Design review of a minibinder against a Conexibacter hemerythrin domain-containing protein

The target is a hemerythrin domain-containing protein from an unclassified Conexibacter.

Target sequence: MKRSAALAPLSRDHHHALVVASALTRAGEGTCRSSATLFADFIAEHEARHFAVEEALLFPMLPPGDRAESLRARVRADHEYLREQADALRHGRLEPTVELTASLGTRLRAHVQLEERELFPYIEQSLDAASLDRLGRQLEAGTSPA

Starting binder: QEEEEEEDYDDDDFIERIDKLIYRLIKRRAAKEKKDKGKGNDTDDFFVAFYKALLSMKSPDEMMDFIKKFAKELFKQ

The two are predicted to dock like this:
């Protein structure tokens, strides 16, 4: 299935997230600190344009029910985890190790897959064309670079 | 690309392919530096610079083109 024009900008952001995930999972002893820095900077730059936009604009579009509640909880849990790890790294509360970067990379990749394989398709099948187009315009305003 | 026999899997599979290519490039560079005697950190510097360059690109096509060019430079040695 082709990604809708409305959600395509968020999917393009996911290409960069997957590059970060690759750096994290491929890091060794000599590169784990640098990979953790790439991650923390990426999350800090991406937060307002991606995580916050999803929570503000996508979550309300899900229909009522257990599936929607489960998706919101899982996506929010990923966002909270990634934010907290990035903040801890930036403030020196968390030491970069190969084990940490592997774990962060695995979690970030799984988070992208959750959104691409479950959240986005559910939104696309839940909205009629006019609502999806309106959402797309809101997302373009919210994901513009700062 | 007119007929991928699938639709949205293309983006996921494309990123997976990029990740596999990056892994092979880094592995080959590390093996070459072992033979050139141990300074190890040149591979680390390459790793960081390589990922920073990829993150500066706007599309998967740009990323793939860069990887191809980088592989050619690596094998010139």

All structures here are predicted, and each mutant's effect comes from comparing modelled interfaces, with nothing measured.

Mutant 1. The starting binder takes leucine in place of Ile15 and glycine in place of Leu54. Ile15, in helix 1, lies against the target's His15 and Leu18, and Leu54, in helix 2, covers the target's Val19. The pair is predicted to impair binding severely and is dropped. The model cannot place this binder reliably. Glycine removes a hydrophobic side chain and tends to loosen helices, but either mutation could be responsible.

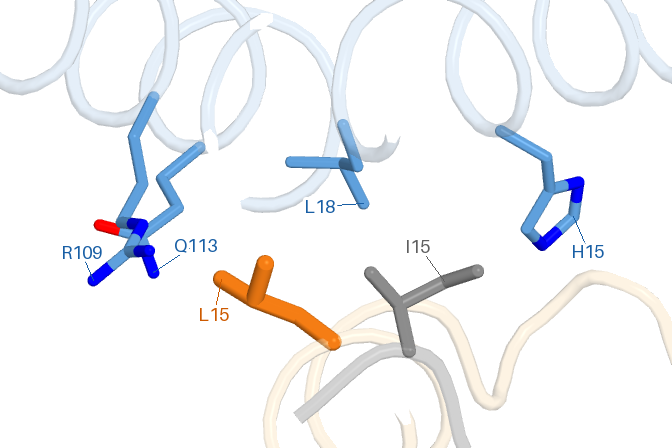
Leucine in place of Ile15 near the target's His15, Leu18, Arg109 and Gln113, with the old side chain gray, the new one orange and target residues blue. In every panel, a dashed line is a polar contact in that particular model; the discussion ignores those that don't recur across predictions.

Mutant 2. Next comes tryptophan in place of Tyr51, a helix 2 residue that touches the target's Val19, Ser22 and Ala23 and hydrogen bonds to that serine. This is expected to hurt, so tyrosine stays. No dependable pose emerges, though the larger ring may fit poorly where tyrosine sits.

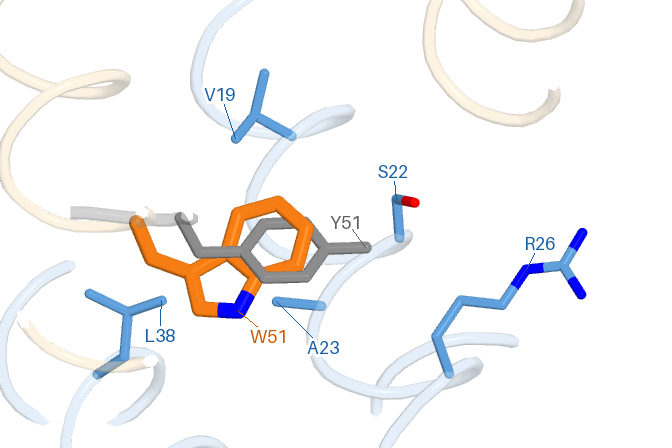
Tryptophan in place of Tyr51, with the target's Val19, Ser22, Ala23, Arg26 and Leu38.

Mutant 3. This mutant has valine in place of Asp10, a loop residue with no stable target contact, and glutamine in place of Val48, which rests on the target's Ser34 from helix 2. Together they are predicted to improve binding, and this becomes the current lead. Val10 meets the target's His14, His15 and Glu116, while Gln48 stays on Ser34. The binder shifts, and its Phe47 loses several contacts. Valine plausibly suits a spot where aspartate would face another acid, although neither mutation is tested alone.

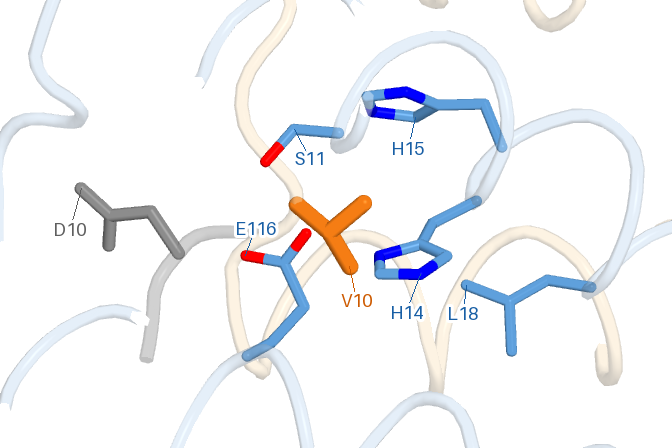
Valine in place of Asp10 near the target's His14, His15 and Glu116, with the old binder laid onto the new pose.

Mutant 4. The mutations are methionine in place of Glu2, asparagine in place of Asp8 and serine in place of Tyr51. In the loop, Glu2 has no lasting contact and Asp8 only grazes the target's His15; Tyr51 now lies on the target's Ala23 and Leu38. The set is expected to hurt badly and is discarded. With no reliable pose to inspect, loss of the tyrosine's broad ring is only a reasonable suspect.

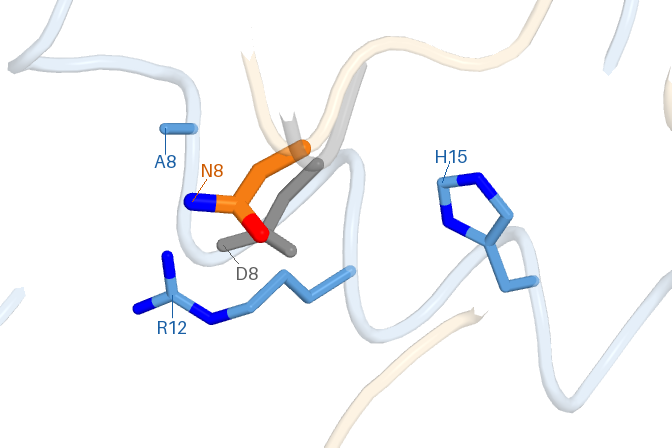
Asparagine in place of Asp8, with the target's Ala8, Arg12 and His15.

Mutant 5. The sole mutation is glutamate in place of Ile15, which in the current lead touches the target's Leu18, Arg109 and Gln113. It is expected to help and is carried forward. Glutamate keeps all these neighbors, adding a hydrogen bond to Gln113 and a salt bridge with the target's Arg117. Its methylenes can still pack while its carboxylate likely satisfies polar groups that isoleucine cannot.

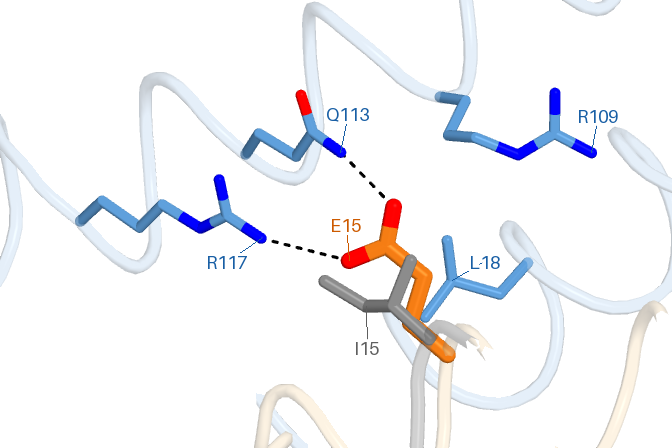
Glutamate in place of Ile15, with the target's Leu18, Arg109, Gln113 and Arg117.

Mutant 6. This combines valine in place of Glu15, valine in place of Tyr23 and glutamate in place of Leu55. Glu15 makes the bonds just described, and Tyr23, in helix 1, leans on the target's Arg26. Leu55, in helix 2, covers the target's His16, Val19, Val20 and Leu38. Predicted binding is greatly impaired, and the current lead stands. Val23 still reaches Arg26, but Val15 cannot bond to Gln113 or Arg117. Glu55 gives up the hydrophobic patch and sits near the target's Glu45, where like charges probably repel.

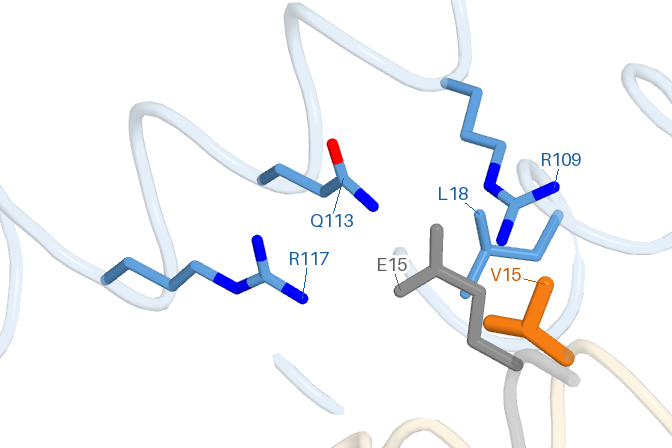
Valine in place of Glu15, with the target's Leu18, Arg109, Gln113 and Arg117.

Mutant 7. Here the binder has glutamate in place of Asp12, leucine in place of Asp44 and valine in place of Gln48. Asp12, in helix 1, pairs with the target's Arg117; on helix 2, Asp44 hydrogen bonds to the target's Ser34 and Gln48 rests against it. The combination is expected to hurt considerably and is not kept. Glu12 preserves the salt bridge, but Leu44 and Val48 hardly reach Ser34. That serine may prefer polar partners, and new contacts from the binder's Phe47 apparently do not compensate.

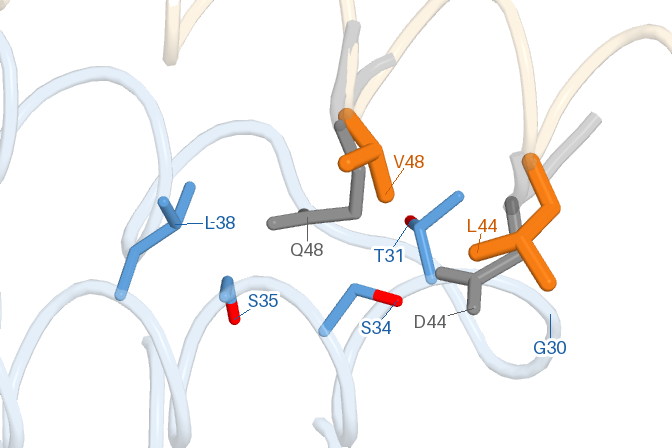
Leucine in place of Asp44 and valine in place of Gln48, with the target's Gly30, Thr31 and Ser34.

Mutant 8. This one carries asparagine in place of Asp8, tyrosine in place of Pro60 and isoleucine in place of Met63. Asp8 now touches the target's Ala8 and forms a salt bridge with its Arg12. On helix 3, Pro60 meets the target's His15, and Met63 both His15 and His16. The model predicts greatly impaired binding, so all three are dropped. The histidine contacts survive, but Asn8 merely brushes the target's Lys2, and the binder's Leu54 and Leu55 leave the target's Val19. Lost charge pairing and lost packing may both contribute.

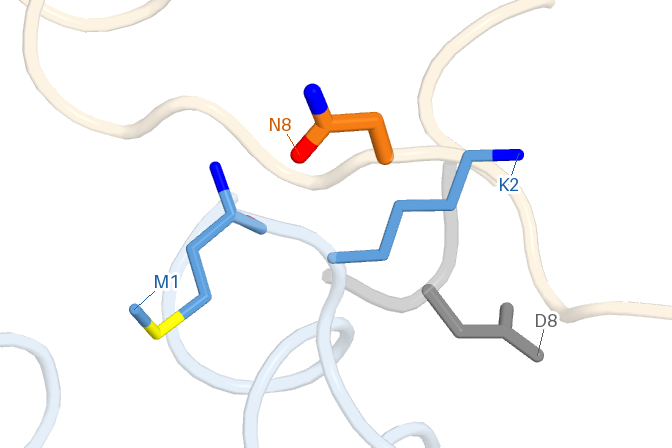
Asparagine in place of Asp8 near the target's Met1 and Lys2, with the old binder laid onto the new pose.

Mutant 9. Helix 1 receives methionine in place of Phe14, which lies on the target's His15 and Leu18, and valine in place of Ile22, which touches the target's Ser22. These are expected to hurt substantially and are set aside. Val22 retains its contact, whereas Met14 holds only His15, and the binder's Leu55 slips off the target's Val19. A flexible methionine may cover this surface less well than an aromatic ring.

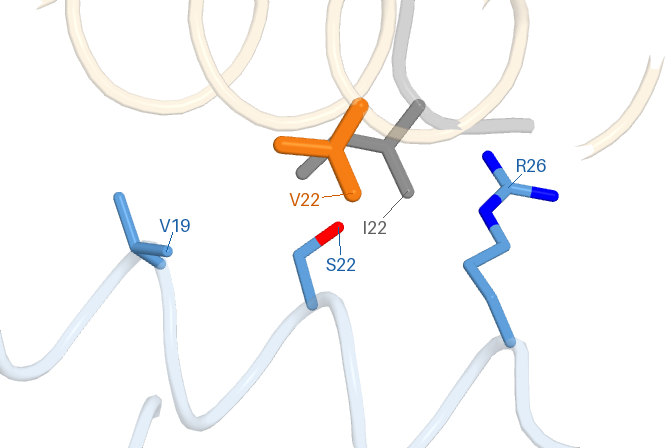
Valine in place of Ile22, with the target's Val19, Ser22 and Arg26.

Mutant 10. The mutations are glycine in place of Tyr9, phenylalanine in place of Leu55 and glutamate in place of Lys58. Loop residue Tyr9 touches the target's Arg3, Leu55 occupies the patch around the target's Val19, and Lys58, also in a loop, has no regular partner. The three are predicted to improve binding, giving a new current lead. Gly9 makes a backbone hydrogen bond with the target's Met1, Phe55 extends the packing to the target's Phe42, and Glu58 pairs with the target's Arg12. Each is a plausible gain, and together they seem to outweigh the lost bond from the binder's Asp44 to Ser34.

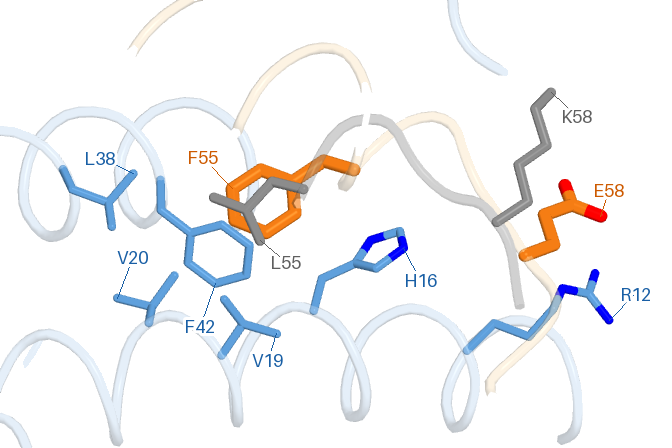
Phenylalanine in place of Leu55 and glutamate in place of Lys58, with the target's Arg12, His16, Val19, Val20, Leu38 and Phe42.

Mutant 11. This tests tyrosine in place of Asp19, the helix 1 residue that hydrogen bonds to the target's Ser22 and bridges its Arg26 and Arg109. Binding is predicted to be impaired, so aspartate remains. Tyrosine rests on Ser22 and Arg26 without those bonds, and the binder's Glu15 loses its bonds to Gln113 and Arg117. Packing seems a poor substitute for charge between these arginines.

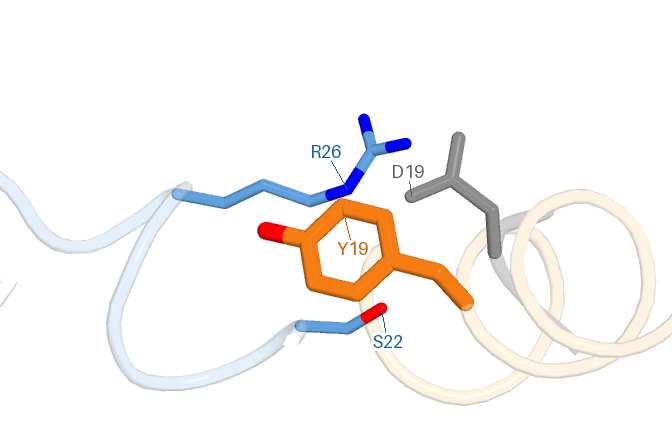
Tyrosine in place of Asp19 near the target's Ser22 and Arg26, with the old binder laid onto the new pose.

Mutant 12. This brings aspartate in place of Glu7, leucine in place of Ile26 and lysine in place of Glu33. The loop backbone at Glu7 bonds to that of the target's Arg3. In helix 1, Ile26 touches the target's Ala23 and Thr31, and Glu33 skims its Gly30. The set is expected to hurt and is left behind. Leu26 adds contact with the target's Arg26 and Lys33 bonds to the Gly30 backbone, but Asp7 loses the bond to Arg3. That loop attachment may matter more than the additions.

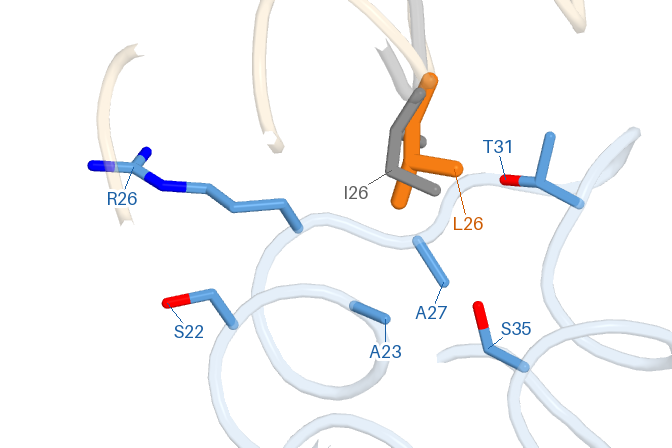
Leucine in place of Ile26, with the target's Ala23, Arg26 and Thr31.

Mutant 13. The binder takes tyrosine in place of Gly9, tyrosine in place of Val10 and valine in place of Phe55. Gly9 bonds to the target's Met1, Val10 nestles among its His14, His15, Leu18 and Glu116, and Phe55 spans the patch from His16 to Phe42. A large impairment of binding is predicted, and none is retained. Both tyrosines are essentially out of contact, and Val55 reaches only the target's Val19. Tyrosine is probably too bulky for position 10, and valine too short for position 55.

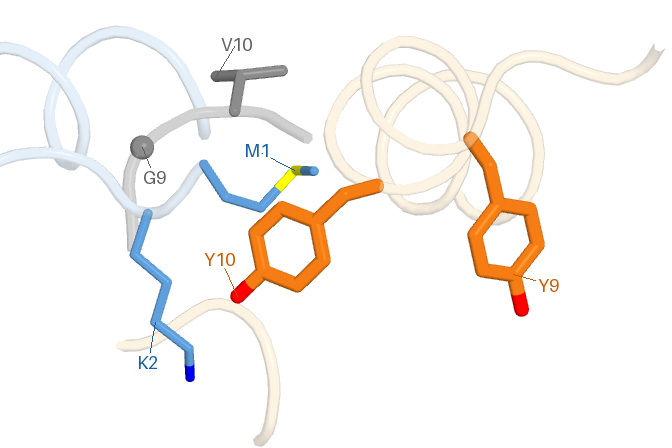
Tyrosines in place of Gly9 and Val10 near the target's Met1 and Lys2, with the old binder laid onto the new pose.

Mutant 14. This has asparagine in place of Glu7, asparagine in place of Asp8 and valine in place of Asp19. Glu7 holds the backbone of the target's Arg3, Asp8 makes only glancing contacts, and Asp19 links the target's Ser22, Arg26 and Arg109. Removing these acids is expected to hurt badly, leaving the current lead unchanged. The pose moves, both asparagines are disengaged, and Val19 of the binder offers only packing. The binder's Asp12 also loses Arg117, suggesting a wider loss of the polar links that position helix 1.

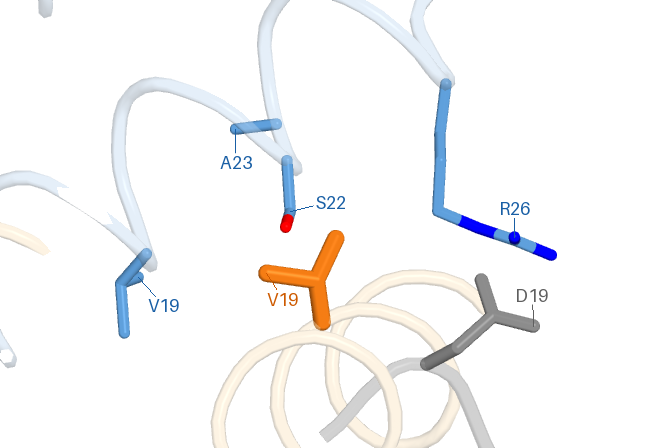
Valine in place of Asp19 near the target's Val19, Ser22, Ala23 and Arg26, with the old binder laid onto the new pose.

Mutant 15. The only mutation is asparagine in place of Asp19, again the partner of the target's Ser22, Arg26 and Arg109. It is predicted to impair binding and is not adopted. Asn19 keeps the Ser22 hydrogen bond but neither salt bridge, and the binder's Glu15 switches from Arg117 to Arg109. Since the shape hardly changes, the negative charge is very likely what matters, as the tyrosine and valine variants also suggest.

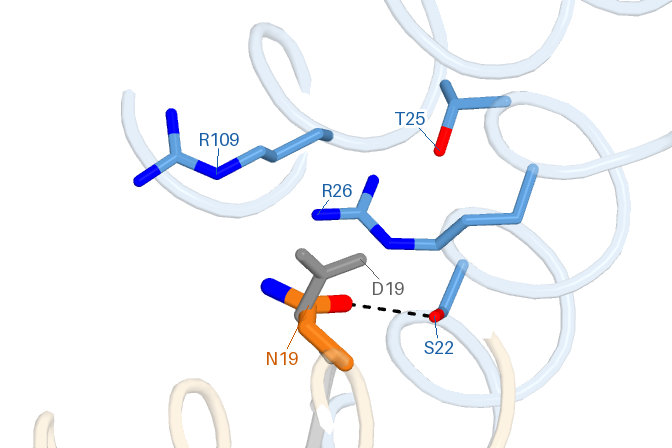
Asparagine in place of Asp19, with the target's Ser22, Arg26 and Arg109.

Mutant 16. This combines proline in place of Asp8, valine in place of Ile22 and alanine in place of Tyr23. Asp8 lightly touches the target's Met1, Arg3 and His15, Ile22 lies on its Val19, Ser22 and Ala23, and Tyr23 meets its Arg26. The trio is expected to help and becomes the current lead. Each new residue keeps the same neighbors, so contacts do not explain the gain. Proline might stiffen the loop, and alanine favors a helix. Valine at 22, also present in mutant 9, is evidently tolerable in this setting.

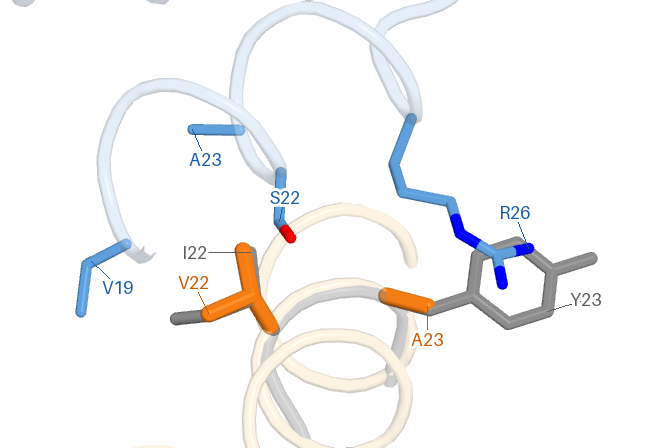
Valine in place of Ile22 and alanine in place of Tyr23, with the target's Val19, Ser22, Ala23 and Arg26.

Mutant 17. The mutations are aspartate in place of Glu7, lysine in place of Glu33 and phenylalanine in place of Tyr51. Glu7 now touches the target's Ala8 and pairs with its Arg12, besides bonding to Arg3. Glu33 grazes the target around Gly30, and Tyr51 rests on its Leu38. They are predicted to impair binding sharply and are dropped. Lys33 bonds to the Gly30 backbone and Phe51 adds the target's Val19, which the binder's Val22 and Phe55 lose. The shorter Asp7 forfeits both Arg3 and Arg12, echoing mutant 12, although its share of the effect is not isolated.

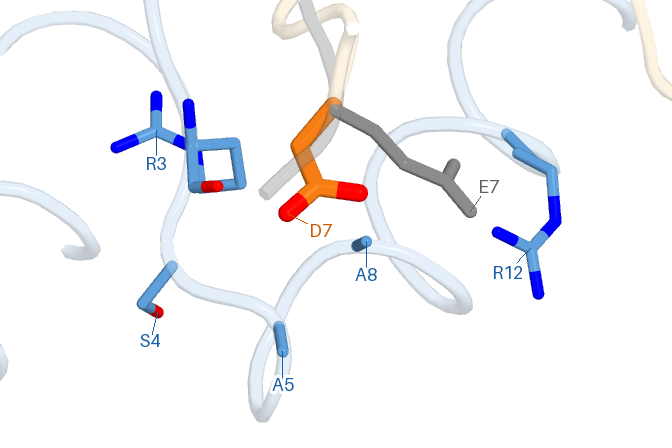
Aspartate in place of Glu7, with the target's Arg3, Ala8 and Arg12.

The best design is mutant 16, which accumulates the mutations of mutants 3, 5, 10 and 16. It is predicted to bind far better than the starting binder, with a confidently modelled interface.

Final binder: QEEEEEEPGVDDDFEERIDKLVARLIKRRAAKEKKDKGKGNDTDDFFQAFYKALFSMESPDEMMDFIKKFAKELFKQ

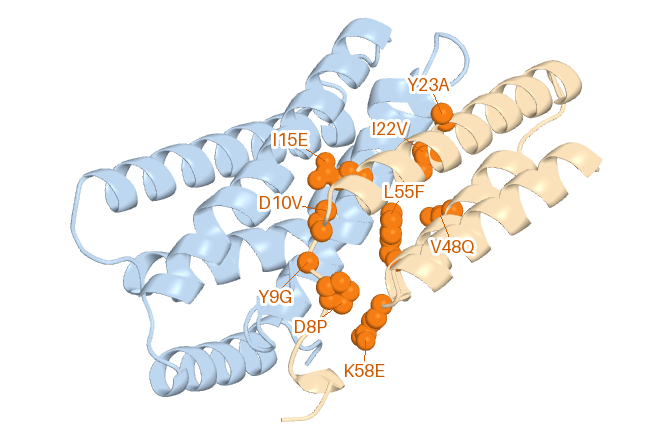
The final complex, with the target pale blue, the binder pale orange and side chains that differ from the start as orange spheres.

The predictions favor a binder that covers the target's hydrophobic surface and meets the surrounding arginines with acids. Single mutations give the clearest evidence: aspartate at binder position 19 for the target's Ser22, Arg26 and Arg109, and glutamate at 15 for its Gln113 and Arg117. The binder's Asp12 also pairs with Arg117, while Glu7 and Glu58 pair with Arg12.

For packing, the evidence comes mostly from combined mutations. It favors a large hydrophobic residue such as phenylalanine at binder position 55, across the target's His16, Val19, Val20, Leu38 and Phe42, and a compact one such as valine at 10, beside the target's His14 and His15. The binder's Phe14, Tyr51 and Leu54 are worth keeping, small side chains suffice at 22 and 23, and glycine at 9 accompanies a backbone bond to the target's Met1.

The predictions argue against neutral residues at binder position 19 and tryptophan at 51. Less certainly, they disfavor a charged or small side chain at 55, a bulky one at 10, a shortened one at 7, and hydrophobic residues at 44 and 48 facing the target's Ser34.